# A minibinder for a Blastocatellia TIR domain protein

The target is the CD-NTase-associated protein 12/Pycsar effector protein TIR domain-containing protein from a Blastocatellia bacterium.

Target sequence: MQAQSGAMQSPKDNQELKRLCDEDQSDRTPPKGKSIDLAFIGPRDKARLKRVKELYTQNLLKTANDYDCAATVLQHGQEPEDFLLAHEFWVVAISKGKNDRDTLSLAAASEDRFLMNIGRPQRFGTQLRSEGNGPIMLYPVDGGVSDELRRLMGGHSLAEIKARVAEMNKK

Starting binder sequence: MKKEERVSFAVIKDGDKLRVRKLDEDGKLLDESIADVKIYFVALDENKHIGSGRLFLSAKPKN

A model of the two together, with the target as the first chain:
């Protein structure tokens, strides 16, 4: 007898993964009047990261949304390999049909964060840095990447990115 | 499924603090928060008219 049941059904979104990525974002968008407390968020990021990796190793990521949520958590990881895995998961989400501009830009942003964390220039201008009283700085960008490719990956021209960074530094 | 409300984020430098603004599709301020630790900052979704934006903000741990 041939089994047709589970293989014929579309998998459902993993509700635990959804909660993990929702919490990741809620921690960073607190109610009005509250500060973003990155010292409080750090241990929570680590716990979520550990759980995402467990679900991944147990082969429990199935849908495009599962991979998108897992990637969101990985983008707040600790090691370069976490950002590389986030990139790969966003590519998988795209391959599963989640190919909107936001998801494309996240695939670009995770690649850039990986590159930054291994000491190489970013490609798409997605990574910024701020420290102390200094201005927000665009992490060095590989000038050999074309603006057309940047736009295709959901981003903007280098000139537009630099203009936006200048706006972020206006008082 | 229900279409998510489209938002974006703007980050403004304010001394040694960062002001994080959540904006609607038209650029109207929905909410504002302060981050006042030294941090890596990561790309904001500058999607002014497309999809849900997400904020990827990390801090370097204090020694």
């Amino acid at each position: 007898m041939q089994a047709q049941s589970g293989a014929m059904q579309s998998p459902k979104d993993n509700q635990e993964l959804k909660r993990l990525c929702d919490e990741d974002q809620s921690d960073r968008t607190p109610p009005k009047g509250k500060s973003i407390d990155l010292a409080f968020i750090g241990p929570r990021d680590k716990a979520r990261l550990k759980r995402v990796k467990e679900l991944y190793t147990q082969n429990l990521l199935k849908t495009a949304n599962d991979y998108d949520c897992a990637a969101t958590v990985l983008q707040h990881g600790q090691e370069p390999e976490d950002f590389l895995l986030a990139h790969e998961f966003w590519v998988v989400a795209i391959s599963k049909g989640k190919n909107d501009r936001d998801t494309l830009s996240l695939a670009a942003a995770s690649e850039d964060r990986f590159l930054m964390n291994i000491g190489r220039p970013q490609r798409f201008g997605t990574q910024l840095r701020s420290e102390g009283n200094g201005p927000i700085m665009l992490y060095p960008v590989d000038g050999g990447v074309s603006d057309e490719l940047r736009r295709l990956m959901g981003g903007h021209s280098l000139a537009e990115i630099k203009a936006r960074v200048a706006e972020m530094n206006k008082k | 499924m229900k279409k998510e409300e489209r938002v974006s984020f703007a980050v403004i430098k304010d001394g040694d603090k960062l002001r994080v603004r959540k904006l609607d599709e038209d650029g109207k301020l929905l909410d504002e928060s302060i981050a006042d630790v030294k941090i890596y900052f990561v790309a904001l979704d500058e999607n002014k008219h497309i999809g849900s934006g997400r904020l990827f903000l990390s801090a370097k741990p204090k020694n």

All structures and binding effects described here come from computation rather than measurement.

## Strands 1 and 3 and the loop after strand 4

Round 1 makes Ser33Thr in binder strand 3. The starting design has no reliable placement on the target, so we cannot say what the serine touches. When you put Ser33Thr into the binder, predicted affinity falls. The placement stays uncertain, leaving no contacts to explain why.

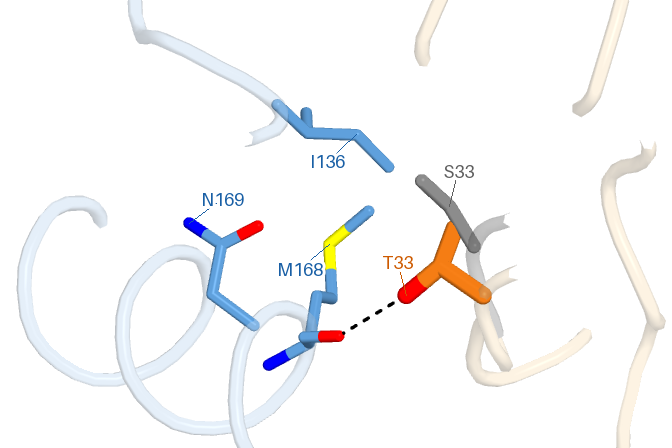
Ser33Thr near target Ile136, Met168 and Asn169, with the old side chain gray, the new one orange and target residues blue. Dashes in these pictures mark polar contacts in a single prediction; a bond that most other predictions lack is treated as absent in the text.

Round 2 tries His49Asn in the loop after binder strand 4, again with no known partners. The takeaway is that predicted binding deteriorates. The complex is still undefined, and the change is dropped.

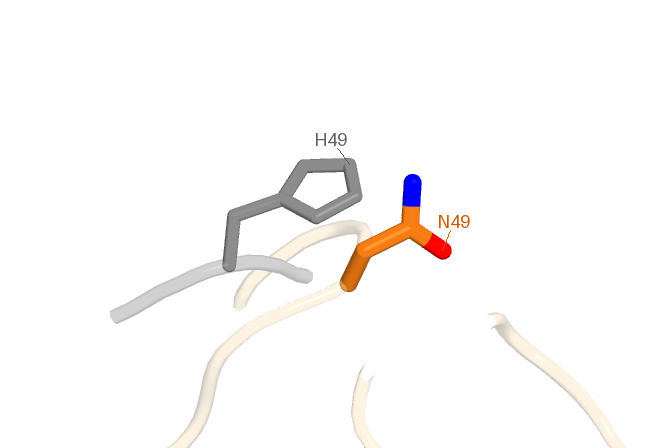
His49Asn, with no target residue close enough to draw.

Round 3 reverses a charge in strand 1 of the still unplaced binder with Lys13Glu. The model returns impaired binding. Without a dependable pose, we cannot blame any particular repulsion.

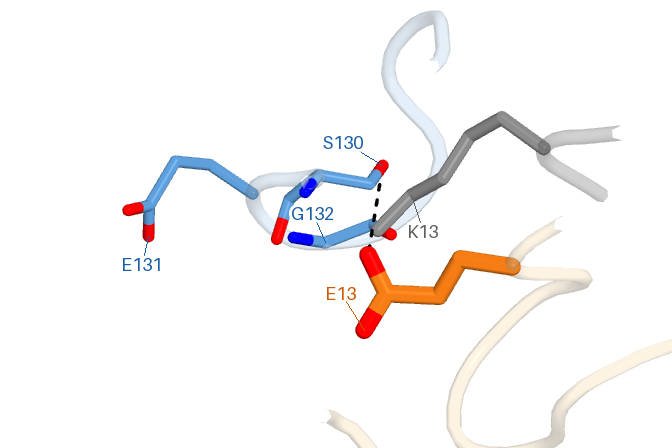
Lys13Glu beside target Ser130, Glu131 and Gly132.

Round 4 combines Glu46Ile and Lys48Phe, replacing two charged binder loop residues whose contacts are unknown. With this pair, the binder's predicted hold tightens, and the variant becomes the parent sequence.

A defined pose now appears. Binder Ile46 makes a backbone hydrogen bond with target Leu128 and rests against Ile136. Binder Phe48 pairs its backbone with target Thr126 and lies among Thr126, Leu128, Ile161, Arg164 and Met168. This largely nonpolar patch probably buries hydrophobic side chains more readily than charges, though we cannot divide the credit between the changes.

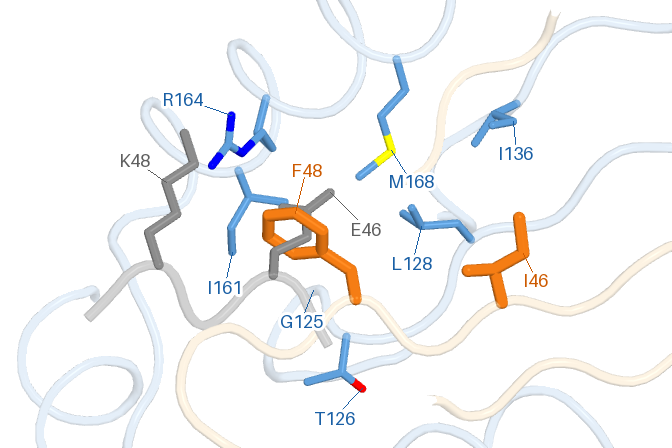
Glu46Ile and Lys48Phe with target Thr126, Leu128, Ile136, Ile161, Arg164 and Met168.

## The strands along the target surface

Round 5 makes Ile34Thr in binder strand 3, where the isoleucine shares a backbone hydrogen bond with target Ile36. Computed affinity comes back about level, and the parent sequence stands. Threonine keeps the bond, as you might expect of a main-chain interaction.

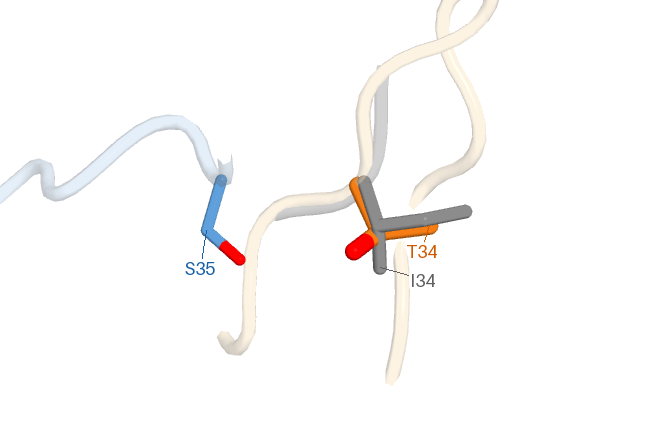
Ile34Thr next to target Ser35.

Round 6 pairs Leu18Ile in binder strand 2 with Phe56Tyr in strand 5. The leucine only grazes target Ile136, while the phenylalanine nestles among target Thr72, Gln75, His76, Trp90 and Leu106. This variant is predicted to bind more loosely, and it has no reliable pose. The pocket may not accommodate a hydroxyl, but the altered branching at position 18 could also contribute.

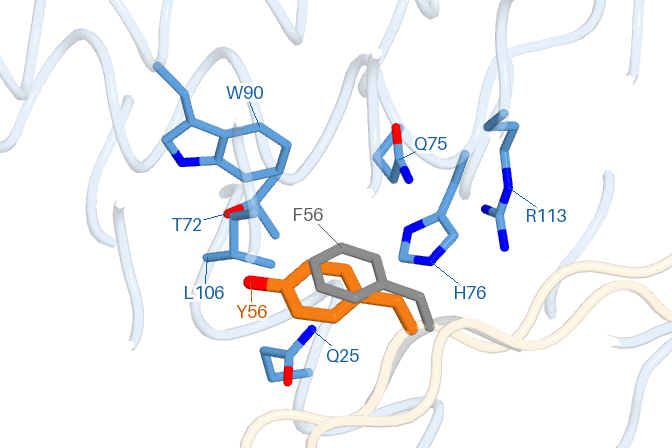
Phe56Tyr among target Thr72, Gln75, His76, Trp90 and Leu106.

Round 7 tries Ile34Val, at the binder position whose backbone pairs with target Ile36. When you put valine here, predicted affinity rises, and the change is carried forward. The backbone bond persists. Elsewhere, binder Ser58 gains a hydrogen bond to target Arg113, and binder Lys60 loses one to target Asn117. A smaller side chain that remains nonpolar may let the strand settle better, since the similarly sized threonine brings no gain.

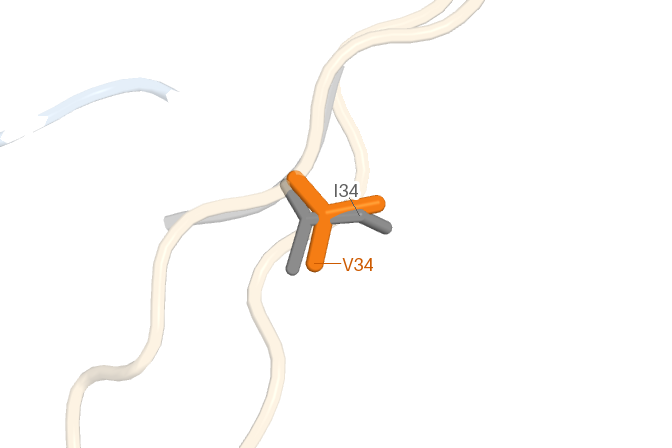
Ile34Val, with no target residue within drawing range.

Round 8 repeats Ser33Thr, now with the binder's serine lying against target Pro30 and Ile36. The upshot is that modelled binding deteriorates, so serine stays. Threonine keeps both neighbours and adds target Ser35, but binder Val11 leaves target Met168 and the bond from binder Ser58 to target Arg113 goes. The extra methyl may nudge the binder away from more useful contacts.

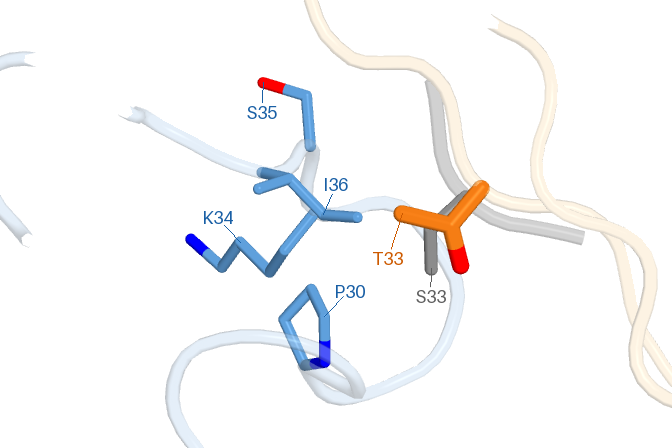
Ser33Thr with target Pro30, Lys34, Ser35 and Ile36.

Round 9 makes Asp14Phe in binder strand 1, where the aspartate leans on target Lys170. The model reports severely impaired binding. The ring meets target Lys171 instead. Binder Lys13 and Asp16 lose their hydrogen bonds to target Asn133, with Lys13 turning to target Ser130 and Gly132. An acid plausibly suits this lysine-rich end of the target better than an aromatic ring.

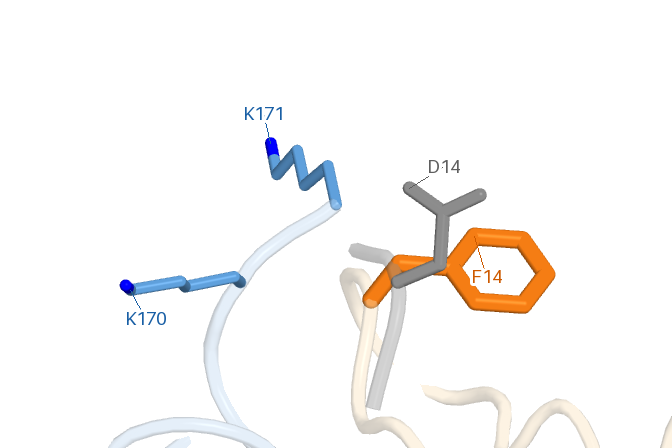
Asp14Phe beside target Lys170 and Lys171.

Round 10 puts Leu57Arg into binder strand 5. The leucine touches target Leu38, and its backbone hydrogen bonds to target Arg28 and His76. With arginine, the predicted hold loosens greatly, and the binder can no longer be placed with confidence. Losing a nonpolar contact while bringing positive charge near Arg28 is a likely cause.

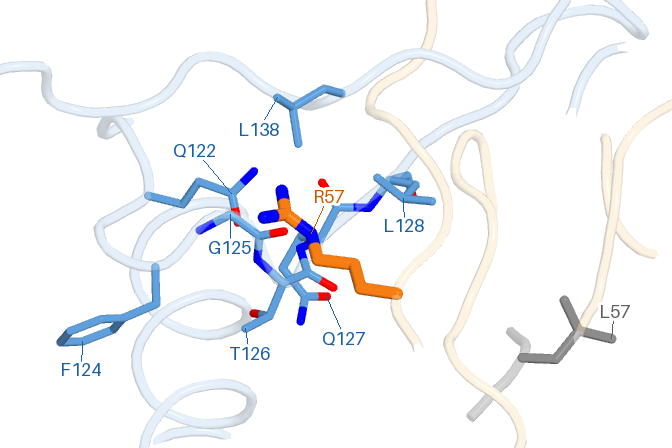
Leu57Arg laid onto the earlier pose, with target Gln122, Phe124, Thr126, Gln127 and Leu128.

## Strand 4, the loops and strand 5

Round 11 revisits His49Asn, with the binder's loop histidine now against target Ser105 and Leu106. Computed affinity comes back far higher, and this becomes the parent sequence.

The asparagine itself has no lasting contact with the target. Binder Leu18 settles onto target Ile136 and binder Tyr40 onto target Leu38. Binder Lys13 trades its bonds to target Asn133 for one to the Gly132 backbone, and binder Ile12 leaves target Met168. Removing the histidine may free the binder to seat better elsewhere. The same change hurts in round 2, so its benefit apparently depends on the changes adopted since.

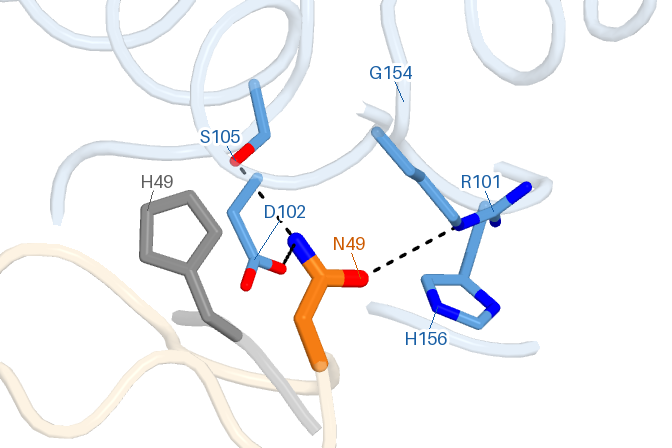
His49Asn with target Arg101, Asp102, Ser105, Gly154 and His156.

Round 12 combines Val42Pro in binder strand 4 with Phe48Ser in the loop. The valine pairs its backbone with target Ser130, and the phenylalanine now sits against target His156, Glu160, Ile161 and Arg164. This variant is expected to bind far more loosely.

The strand slips by two residues, so binder Pro42 pairs with target Gly132 and binder Leu44 takes over Ser130. Binder Ser48 only brushes target Thr126, Leu128 and Met168. Proline lacks a backbone amide hydrogen and serine lacks the ring's bulk, so either could be responsible.

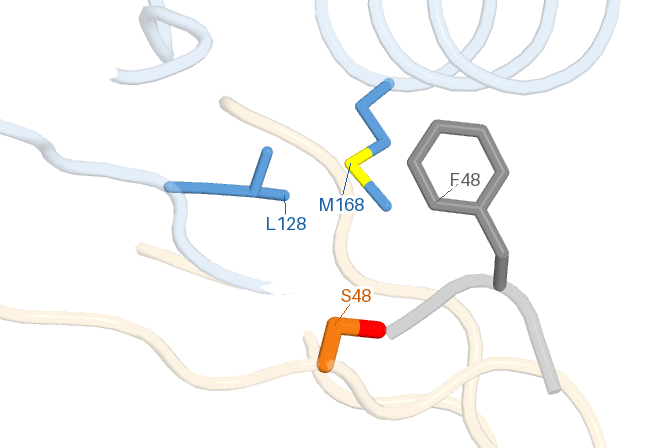
Phe48Ser near target Leu128 and Met168.

Round 13 makes Lys60Pro in binder strand 5, where the lysine has no persistent target partner. When you put proline here, predicted affinity falls steeply, and no trustworthy pose remains. Proline probably distorts the strand that presents binder Phe56 and Leu57.

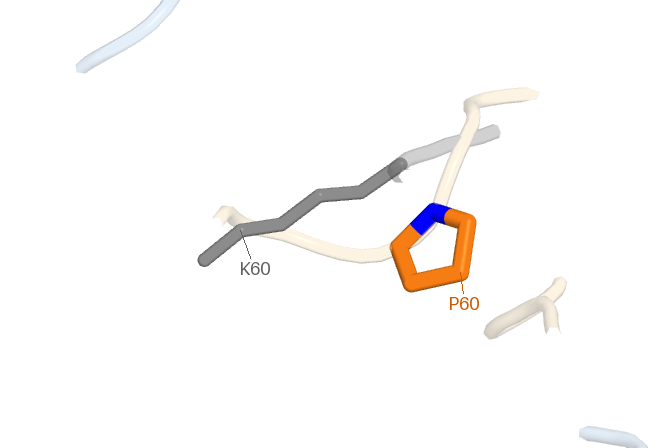
Lys60Pro, with no target residue near enough to show.

Round 14 tries Glu4Asp in a loop near the binder's amino terminus, where the glutamate makes no consistent target contact. The takeaway is that computed binding deteriorates badly. Aspartate finds no partner either, yet strand 4 slips as in round 12, and binder Tyr40 loses target Leu38, Ala39 and Gly132. Local contacts do not explain this shift.

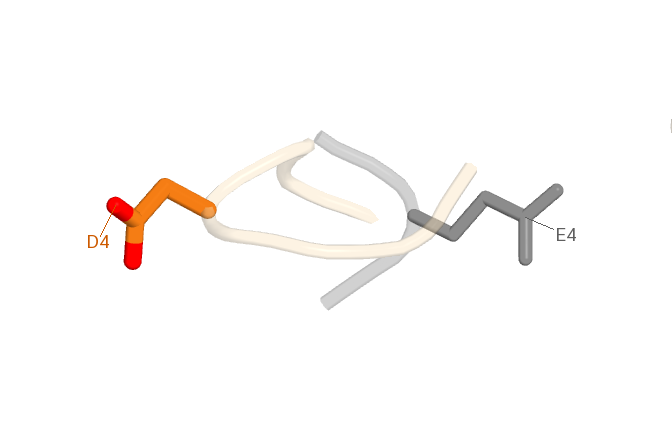
Glu4Asp, with no target residue in drawing range.

Round 15 pairs Val42Asn in binder strand 4 with Ile50His in the loop. The valine's backbone bonds to target Ser130, while the isoleucine has no regular partner. The model gives greatly impaired binding. The strand slips again, pairing binder Asn42 with target Gly132, and binder His50 just reaches target His156. Asparagine's weaker preference for strands may matter, but the changes cannot be separated.

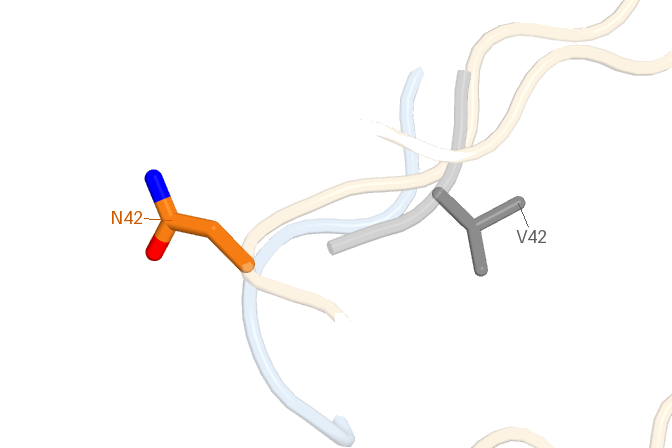
Val42Asn, with no target residue close enough to appear.

Round 16 makes Ala43Thr in binder strand 4, where the alanine lightly touches target Arg113, Met116, Leu128 and Arg129. With threonine, the predicted hold is essentially unchanged, and alanine stays. The threonine rests on Arg113, suggesting room for a slightly larger side chain but little reward for it.

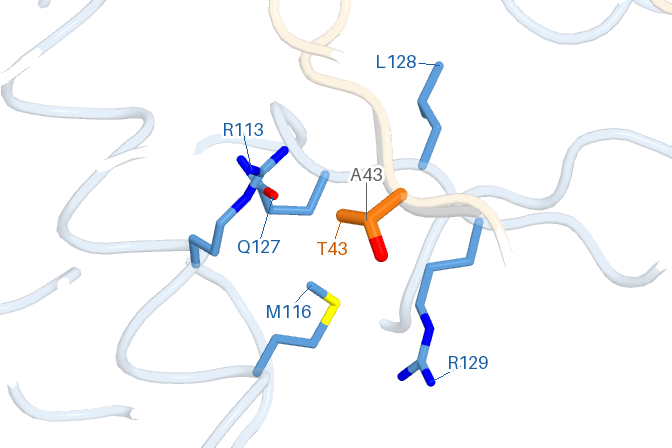
Ala43Thr with target Arg113, Met116, Gln127, Leu128 and Arg129.

Round 17 tries Phe48Leu alone, removing the binder ring that lies against target His156, Glu160, Ile161 and Arg164. Computed affinity comes back far lower. The pose shifts, with leucine bonding to the backbone of target Thr126 and touching Thr126, Leu128 and Ile161, while binder Tyr40 loses target Leu38 and Ala39. Being hydrophobic seems insufficient here; the ring's size and flat face probably help hold the pose.

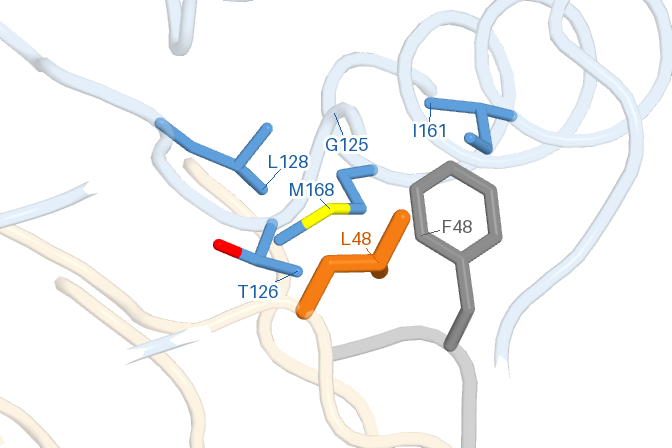
Phe48Leu among target Thr126, Leu128, Ile161 and Met168.

Round 18 combines Tyr40Ile in binder strand 4 with Phe56Trp in strand 5. The tyrosine touches target Leu38 and hydrogen bonds to the backbones of Ala39 and Gly132. The phenylalanine occupies the target pocket of Thr72, Gln75, His76, Trp90 and Leu106. This variant is predicted to bind far more loosely, and its placement becomes uncertain. As in round 6, a larger ring may crowd the pocket, though losing Tyr40 could matter as much.

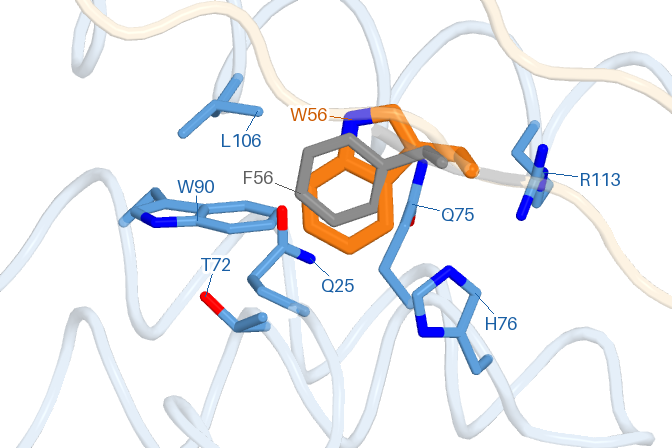
Phe56Trp among target Thr72, Gln75, His76, Trp90 and Leu106.

## The whole interface

The best design comes from round 11 and carries Ile34Val, Glu46Ile, Lys48Phe and His49Asn. It has a confidently modelled interface and is predicted to bind far better than the start.

Final binder sequence: MKKEERVSFAVIKDGDKLRVRKLDEDGKLLDESVADVKIYFVALDINFNIGSGRLFLSAKPKN

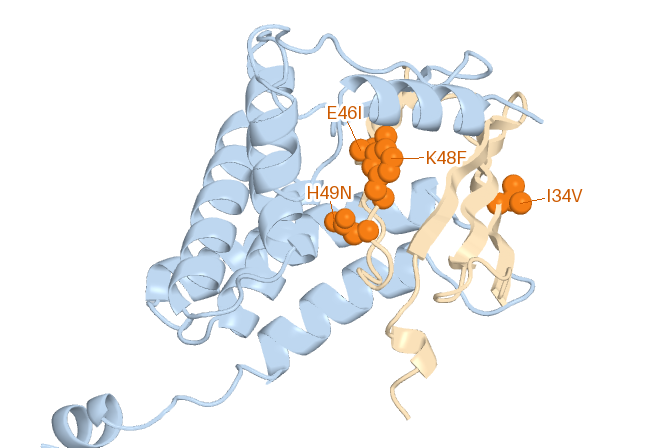
The final complex, with the target pale blue, the binder pale orange and side chains that differ from the start as orange spheres.

The predictions favor a binder that pairs its backbone along the target's strand, with binder Tyr40, Val42, Leu44 and Ile46 opposite target Gly132, Ser130, Leu128 and Thr126. Beside the target helix bearing Ile161 and Arg164, they favor a nonpolar residue at binder position 46 together with phenylalanine at 48. In that setting, they prefer asparagine at 49, valine at 34, a small serine at 33 and an acidic aspartate at 14.

The favored pose also puts binder Phe56 in the pocket by target Trp90 and the backbone of binder Leu57 against target Arg28 and His76. Binder Asp45, Arg54 and Lys62 form salt bridges with target Arg113, Asp68 and Glu131 respectively, though no round tests them.

The predictions argue against a smaller side chain at binder position 48, positive charge at 57 and proline in the interface strands. Larger rings at 56 look unfavorable too, but only on the evidence of paired changes. Even a conservative change without target contacts, such as Glu4Asp, can upset the modelled strand pairing.